Researcher: The target is a cytochrome c from Corallococcus, possibly just one domain of the protein. The binder is a 70-residue helical minibinder.

Target sequence: MTSRWCLLSTLLLLCAPALAHAEDAAALWDKSCKNCHGPDGRAQTRMGQKESIPDMSRASWQKRESDAELRKVIANGSSHNPKMKAYKDRLTPEQMDALVGYIRTFKAKAKE

Starting binder: VTAKEMDEFLAEVDYKNSEPDNLKMYLDLMEEMLEEMRNSDDPEARRAYEKAYREYQERYRYYLRLKAAQ

Backbone model:
Amino acid sequence: MTSRWCLLSTLLLLCAPALAHAEDAAALWDKSCKNCHGPDGRAQTRMGQKESIPDMSRASWQKRESDAELRKVIANGSSHNPKMKAYKDRLTPEQMDALVGYIRTFKAKAKE
Amino acid sequence: VTAKEMDEFLAEVDYKNSEPDNLKMYLDLMEEMLEEMRNSDDPEARRAYEKAYREYQERYRYYLRLKAAQ
Repeated sequence: MTSRWCLLSTLLLLCAPALAHAEDAAALWDKSCKNCHGPDGRAQTRMGQKESIPDMSRASWQKRESDAELRKVIANGSSHNPKMKAYKDRLTPEQMDALVGYIRTFKAKAKE
Repeated sequence: VTAKEMDEFLAEVDYKNSEPDNLKMYLDLMEEMLEEMRNSDDPEARRAYEKAYREYQERYRYYLRLKAAQ
């Protein structure tokens, strides 16, 4: 009698974590990346101008930079600019992968 | 650095939602901007320095609270 309800409760608990990844990427961007790279990846910020940070919304940049290279820079930082620091000790692999995917959305925003 | 440029910079940075390391980077940049304002040939920038320095102190104290909570 109550065993069917226990099974339903267990299944509901398993489904909850899977839907948070996209919202996590935007929040991660705002907290860790936006102040330098901008809310739209165009680097129209004081730090972006000072450090000559590239505009990620450009289609040529998006094509030139592979997912693996973006992931590597997020994890290990940039050898060319120490202000782009490593995140491997502060973000999970899943969070860093989510940020790579989030960066790809900036190409669609370039028409703004 | 003009008084207007500093005001725009302060509005650009959401320091209450920044990671401690990112906030420290912005404080370092703000220090450079403040030194330029203090030494500026523009009297308006020099007069605005005191207010901008108080904004810096507020953000630096917030940064120290974040570090202490780690």

Where do they meet?

Modeller: The site spans helices and loops of the target, around Lys31 to Asn35, Thr45 to Lys50, and Lys83 to Arg90. The binder faces it with its first two helices and the loop between them. All structures and outcomes here are computed predictions, not experimental measurements.

Researcher: Call the best design so far the reference. What does N22Y/Y26I, in helix 2, do to the starting binder?

Modeller: It is predicted to be damaging. Binder Asn22 and Tyr26 hydrogen-bond to the backbone of target Ser32 and Asn35 respectively, and Tyr26 also rests against Asn35, Cys36 and Met47. Isoleucine cannot supply that side-chain bond, but the design has no reliable pose, and neither mutation can be blamed alone.

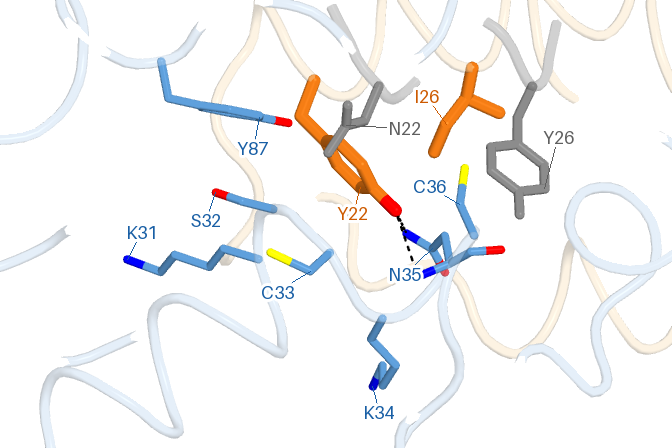
N22Y/Y26I near target Ser32, Asn35 and Cys36, with old side chains gray, new ones orange and target residues blue. In every panel, a dashed line is a polar contact in that particular model; the discussion ignores those that don't recur across predictions.

Researcher: And Y26H alone?

Modeller: It is far superior by the score and becomes the reference. Histidine keeps the backbone bond to target Asn35 and the packing against Asn35 and Met47, giving up Cys36. Binder Asn22 and the backbone of binder Asp14 gain hydrogen bonds to Asn35, so the smaller polar ring may let its neighbors settle closer.

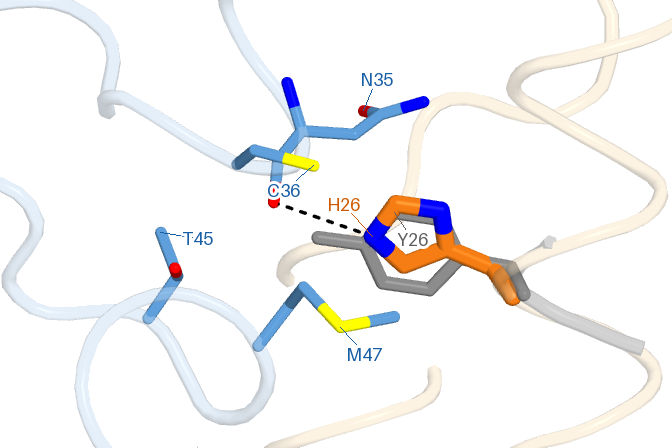
Y26H beside target Asn35, Cys36 and Met47.

Researcher: What about E19Q/M33W, in the loop and helix 2?

Modeller: That design is far less likely to bind, by the model, and cannot be placed with confidence. Binder Glu19 forms a salt bridge with target Arg90, which neutral glutamine cannot. Binder Met33 lies against target Arg46, where tryptophan may be too bulky. Either could be responsible.

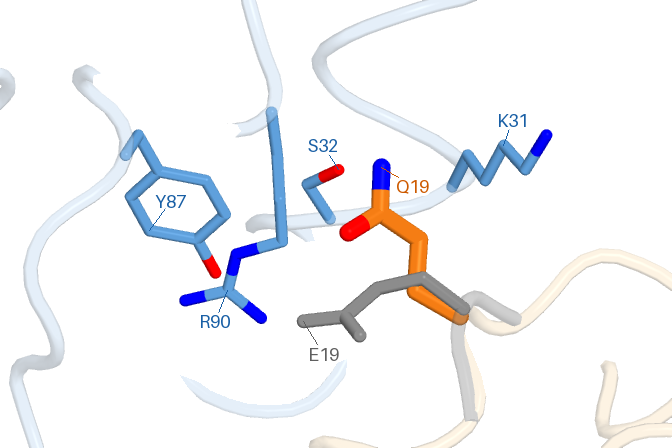
E19Q overlaid on the reference pose, near target Lys31, Tyr87 and Arg90.

Researcher: How does E19H fare by itself?

Modeller: The calculation strongly disfavors it. The backbone-to-backbone bond with target Lys31 survives, but the Arg90 salt bridge gives way to a hydrogen bond and packing. The bond to target Tyr87 and the packing on Lys31 and Ser32 disappear, and binder His26 leaves target Met47. This position seems to prefer an acid.

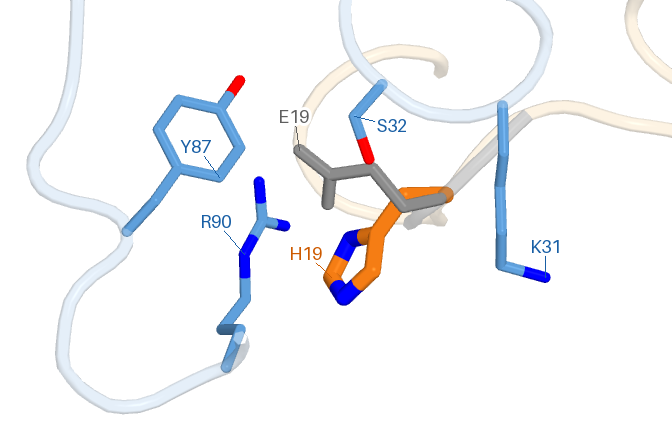
E19H among target Lys31, Ser32, Tyr87 and Arg90.

Researcher: And D14W, earlier in the loop?

Modeller: It is predicted to destabilize the complex greatly. Binder Asp14 has a salt bridge to target Lys34 and a backbone hydrogen bond to Asn35. Tryptophan only grazes Asn35, apparently offering little in return for those polar contacts.

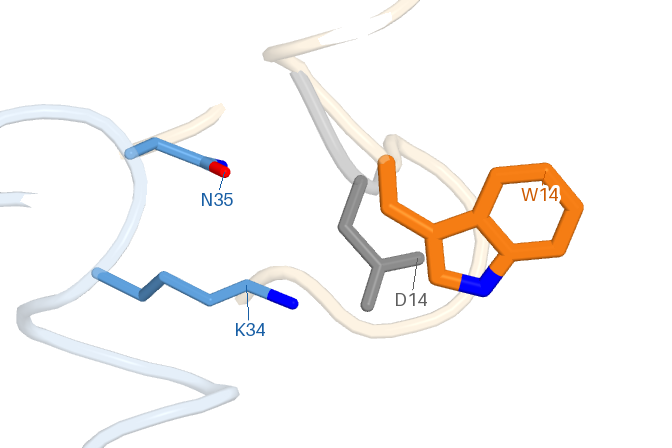
D14W beside target Lys34 and Asn35.

Researcher: What happens with S18E/E32F, in the loop and helix 2?

Modeller: It is far inferior by the score, with no dependable pose. In the reference, binder Ser18 hydrogen-bonds to target Asn35, and binder Glu32 pairs with target Lys50. Phenylalanine cannot make that salt bridge and glutamate may be too long to replace serine, but their effects cannot be separated.

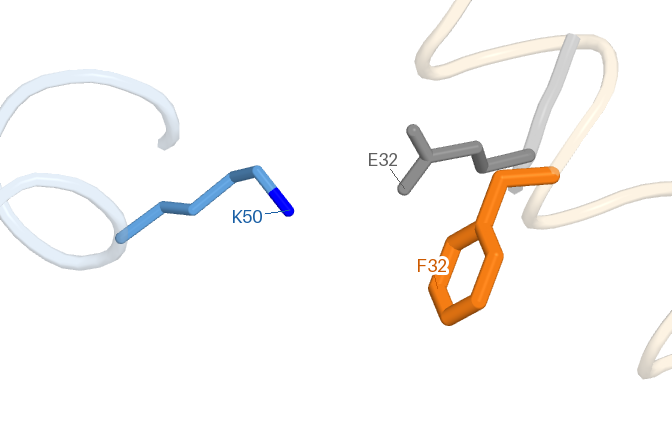
E32F overlaid on the reference pose, beside target Lys50.

Researcher: And D21E/L29K, both in helix 2?

Modeller: The pair is predicted to be very damaging, leaving the binder's placement uncertain. Binder Asp21 bridges to target Lys85 and Arg90, while binder Leu29 nestles against target Arg46, Met47 and Lys50. A lysine there could be repelled, though lengthening the acid may also contribute.

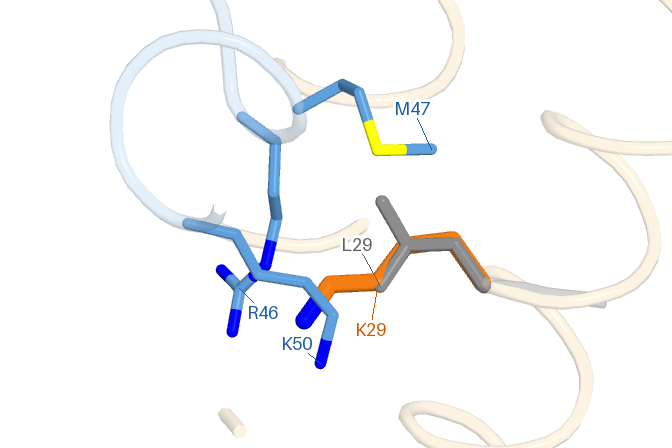
L29K overlaid on the reference pose, near target Arg46, Met47 and Lys50.

Researcher: What does F9V do in helix 1?

Modeller: The calculation disfavors it. Valine still touches target Arg46, as phenylalanine does, but binder Asp14 loses its bonds to target Lys34 and Asn35, and binder Asn22 loses its bond to Asn35. The smaller side chain may shift how the helix sits.

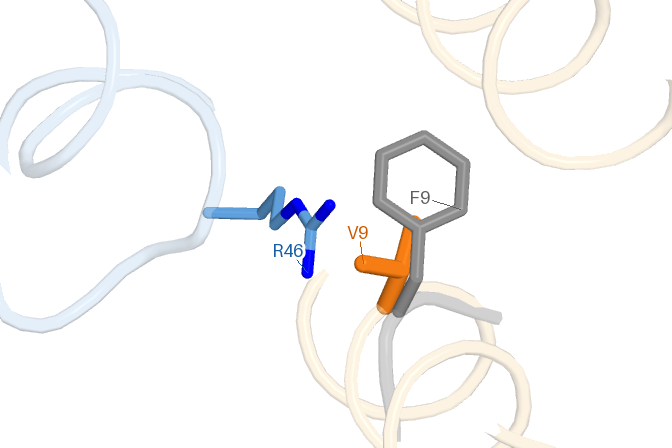
F9V against target Arg46.

Researcher: How about D21Y?

Modeller: It is less likely to bind, by the model. Tyrosine stays against target Lys85 and bonds to the Lys83 backbone, but forfeits aspartate's salt bridges to Lys85 and Arg90. Binder Asp14 and Asn22 lose the same bonds as with F9V. New contacts, binder Val13 with target Asn35 and binder Glu19 with target Lys85, apparently do not compensate.

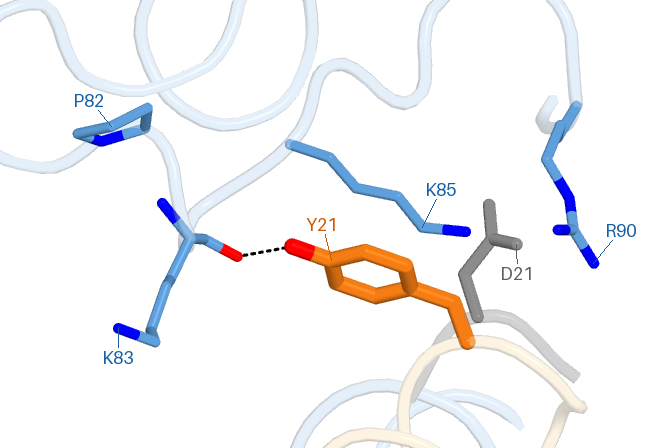
D21Y near target Lys83, Lys85 and Arg90.

Researcher: And S18T/E19D, side by side in the loop?

Modeller: This is predicted to be advantageous, and joins Y26H in the reference. Binder Asp19 keeps the backbone bond to target Lys31 and the packing on Lys31 and Ser32, trading the Tyr87 and Arg90 interactions for a hydrogen bond to Ser32. Binder Thr18 only brushes Lys31 and Asn35, without serine's hydrogen bond. Binder Val13 gains packing on Asn35, while those Asp14 and Asn22 bonds go again. The shorter acid may fit better, but the contacts do not clearly explain the gain, and neither mutation is isolated.

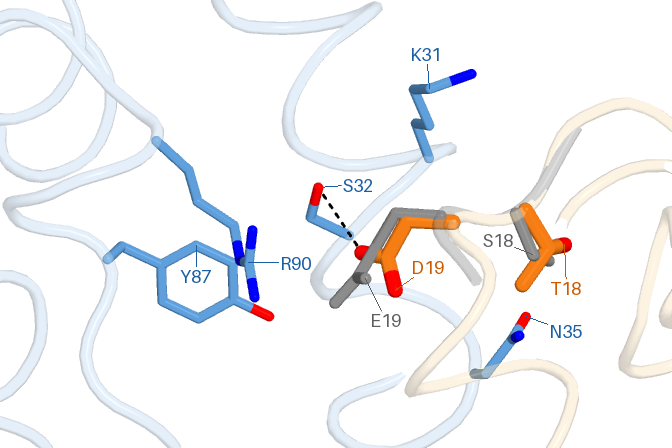
S18T/E19D near target Lys31, Ser32, Asn35 and Arg90.

Researcher: What about M25R, in helix 2?

Modeller: It is strongly disfavored by the calculation, and no trustworthy pose emerges. Binder Met25 leans on target Lys83, with Lys85 nearby, so arginine plausibly brings like charges together.

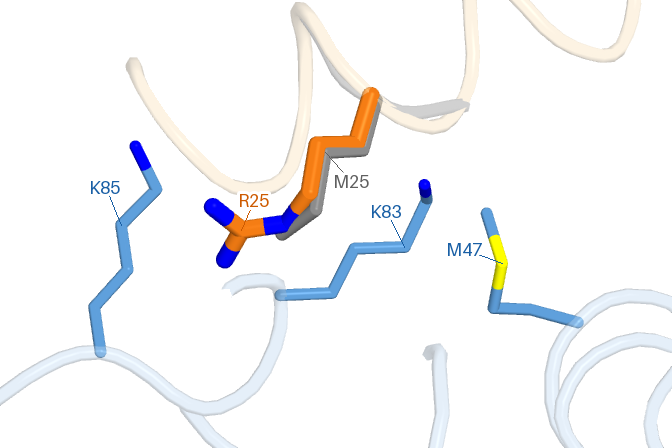
M25R overlaid on the reference pose, near target Met47, Lys83 and Lys85.

Researcher: And K16I, in the loop?

Modeller: It is inferior by the score. Neither lysine nor isoleucine holds a steady contact with the target, and binder Asn22 gains a backbone hydrogen bond with target Asn35. The contacts do not explain the decline.

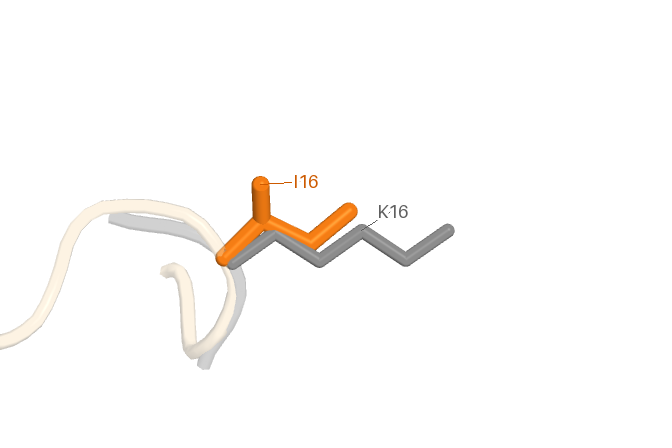
K16I, with no target residue close enough to draw.

Researcher: What if helix 3 changes too, in K16I/Q57E?

Modeller: That is also predicted to be damaging. Neither position engages the target consistently, before or after, although binder Asp19 gains a salt bridge to target Arg90. The result resembles K16I alone and says little about Q57E.

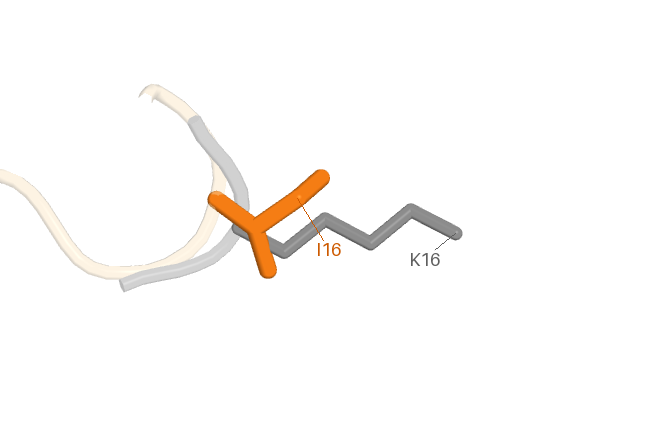
K16I in the K16I/Q57E design, with no target residue nearby.

Researcher: How does E12Y, in helix 1, fare?

Modeller: It is much less likely to bind, by the model. Binder Glu12 sits against target Thr45 and hydrogen-bonds to the Arg46 backbone. Tyrosine bonds to the backbone of target Lys34 instead, and spreads over Lys34, Asn35, Pro39 and Thr45. Broader packing seems a poor substitute for the original bond.

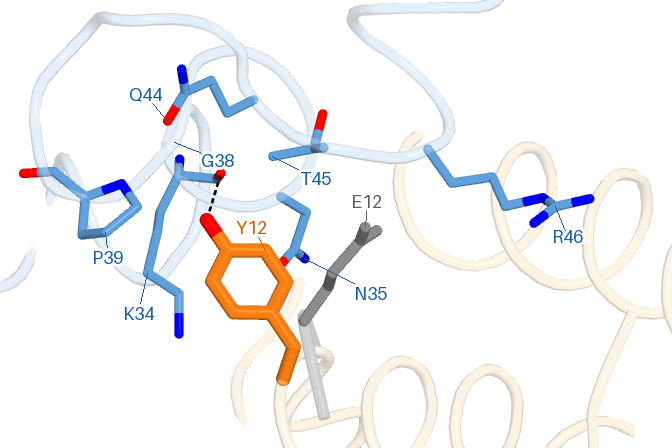
E12Y among target Lys34, Pro39, Thr45 and Arg46.

Researcher: And E58K, in helix 3?

Modeller: It is predicted to be tolerated, scoring about the same, and is not carried forward. Neither side chain has a lasting target contact, which may be why reversing the charge matters little.

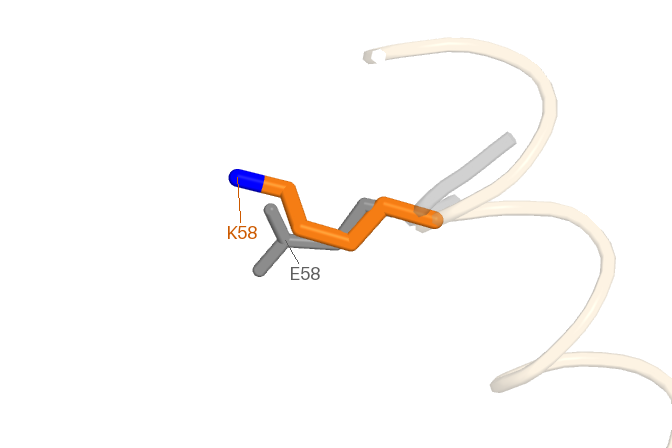
E58K, with no target residue within drawing range.

Researcher: What about E12P/H26F?

Modeller: It is predicted to destabilize the complex severely, with no credible pose. Proline removes the binder carboxylate that reaches the backbone of target Arg46, and may distort helix 1. Binder His26 has no steady target contact in the present reference, but phenylalanine could still share the blame.

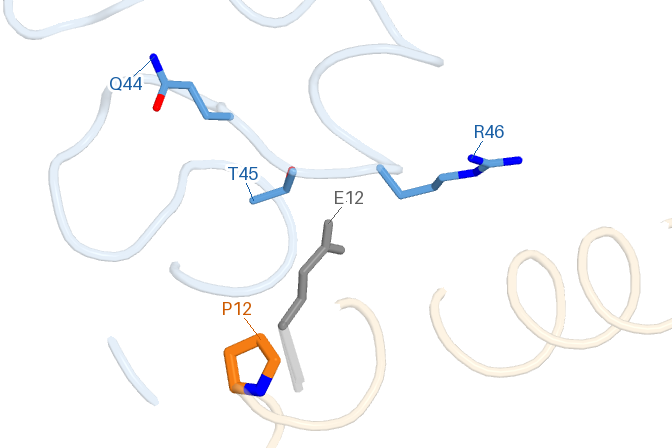
E12P near target Gln44, Thr45 and Arg46.

Researcher: And E12H?

Modeller: It is far inferior by the score. Like tyrosine, histidine exchanges the backbone bond at target Arg46 for one at Lys34, and it lies against Lys34, Pro39 and Thr45. Binder Glu36 gains a salt bridge to Arg46, apparently too little to replace the hold of binder Glu12.

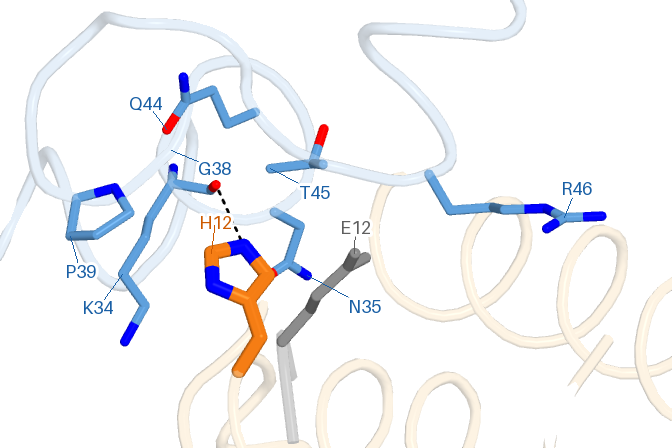
E12H among target Lys34, Pro39, Thr45 and Arg46.

Researcher: What does M25D do?

Modeller: It is predicted to stabilize the complex and becomes the reference. Aspartate keeps methionine's packing on target Lys83 and adds a salt bridge to Lys85. Binder Asn17 now touches target Lys31, and binder Asp19 bridges to Lys31 and Arg90. Set beside M25R, this suggests that the patch rewards negative charge.

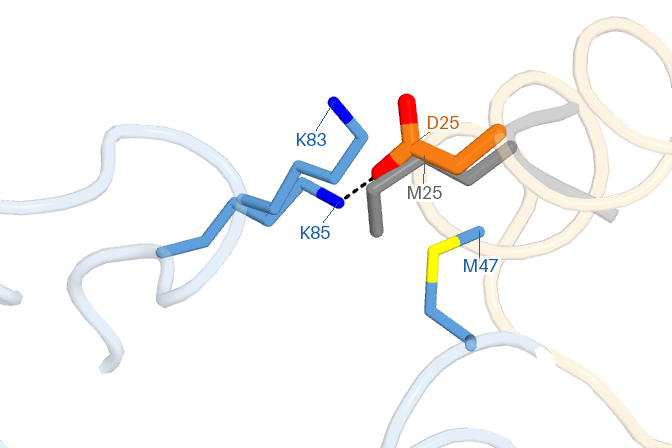
M25D near target Met47, Lys83 and Lys85.

Researcher: Which design is best overall?

Modeller: The one carrying S18T/E19D/M25D/Y26H. It is far superior to the start by the score, and its interface is predicted with confidence.

Its sequence: VTAKEMDEFLAEVDYKNTDPDNLKDHLDLMEEMLEEMRNSDDPEARRAYEKAYREYQERYRYYLRLKAAQ

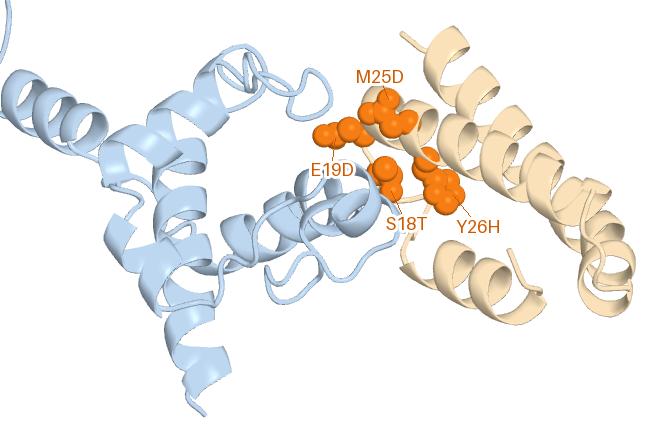
The whole final complex, with the target pale blue, the binder pale orange and side chains that differ from the start as orange spheres.

Researcher: So what does this target want from a binder?

Modeller: The predictions favor acids facing its lysines and arginines. Binder Asp19 pairs with target Lys31 and Arg90, and binder Asp21, Asp25 and Glu32 with Arg90, Lys85 and Lys50 respectively. Hydrogen bonds to the target backbone accompany these, from binder Glu12, Asp19 and Asn22 to Arg46, Lys31 and Ser32 in turn.

Hydrophobic binder residues Phe9, Leu29 and Met33 gather around target Arg46, while binder Val13 and Thr18 meet target Asn35. Histidine is favored over tyrosine at binder position 26, although it has no steady contact in the final complex. The preferences at binder positions 18, 22, 29, 32 and 33 are less certain, because they change only in paired mutations.

The predictions argue against rings in place of the binder's acids at 12, 14, 19 and 21, against arginine at 25 and possibly lysine at 29, and against valine at 9 or isoleucine at 16. They favor compact, well-placed polar and acidic side chains over added bulk.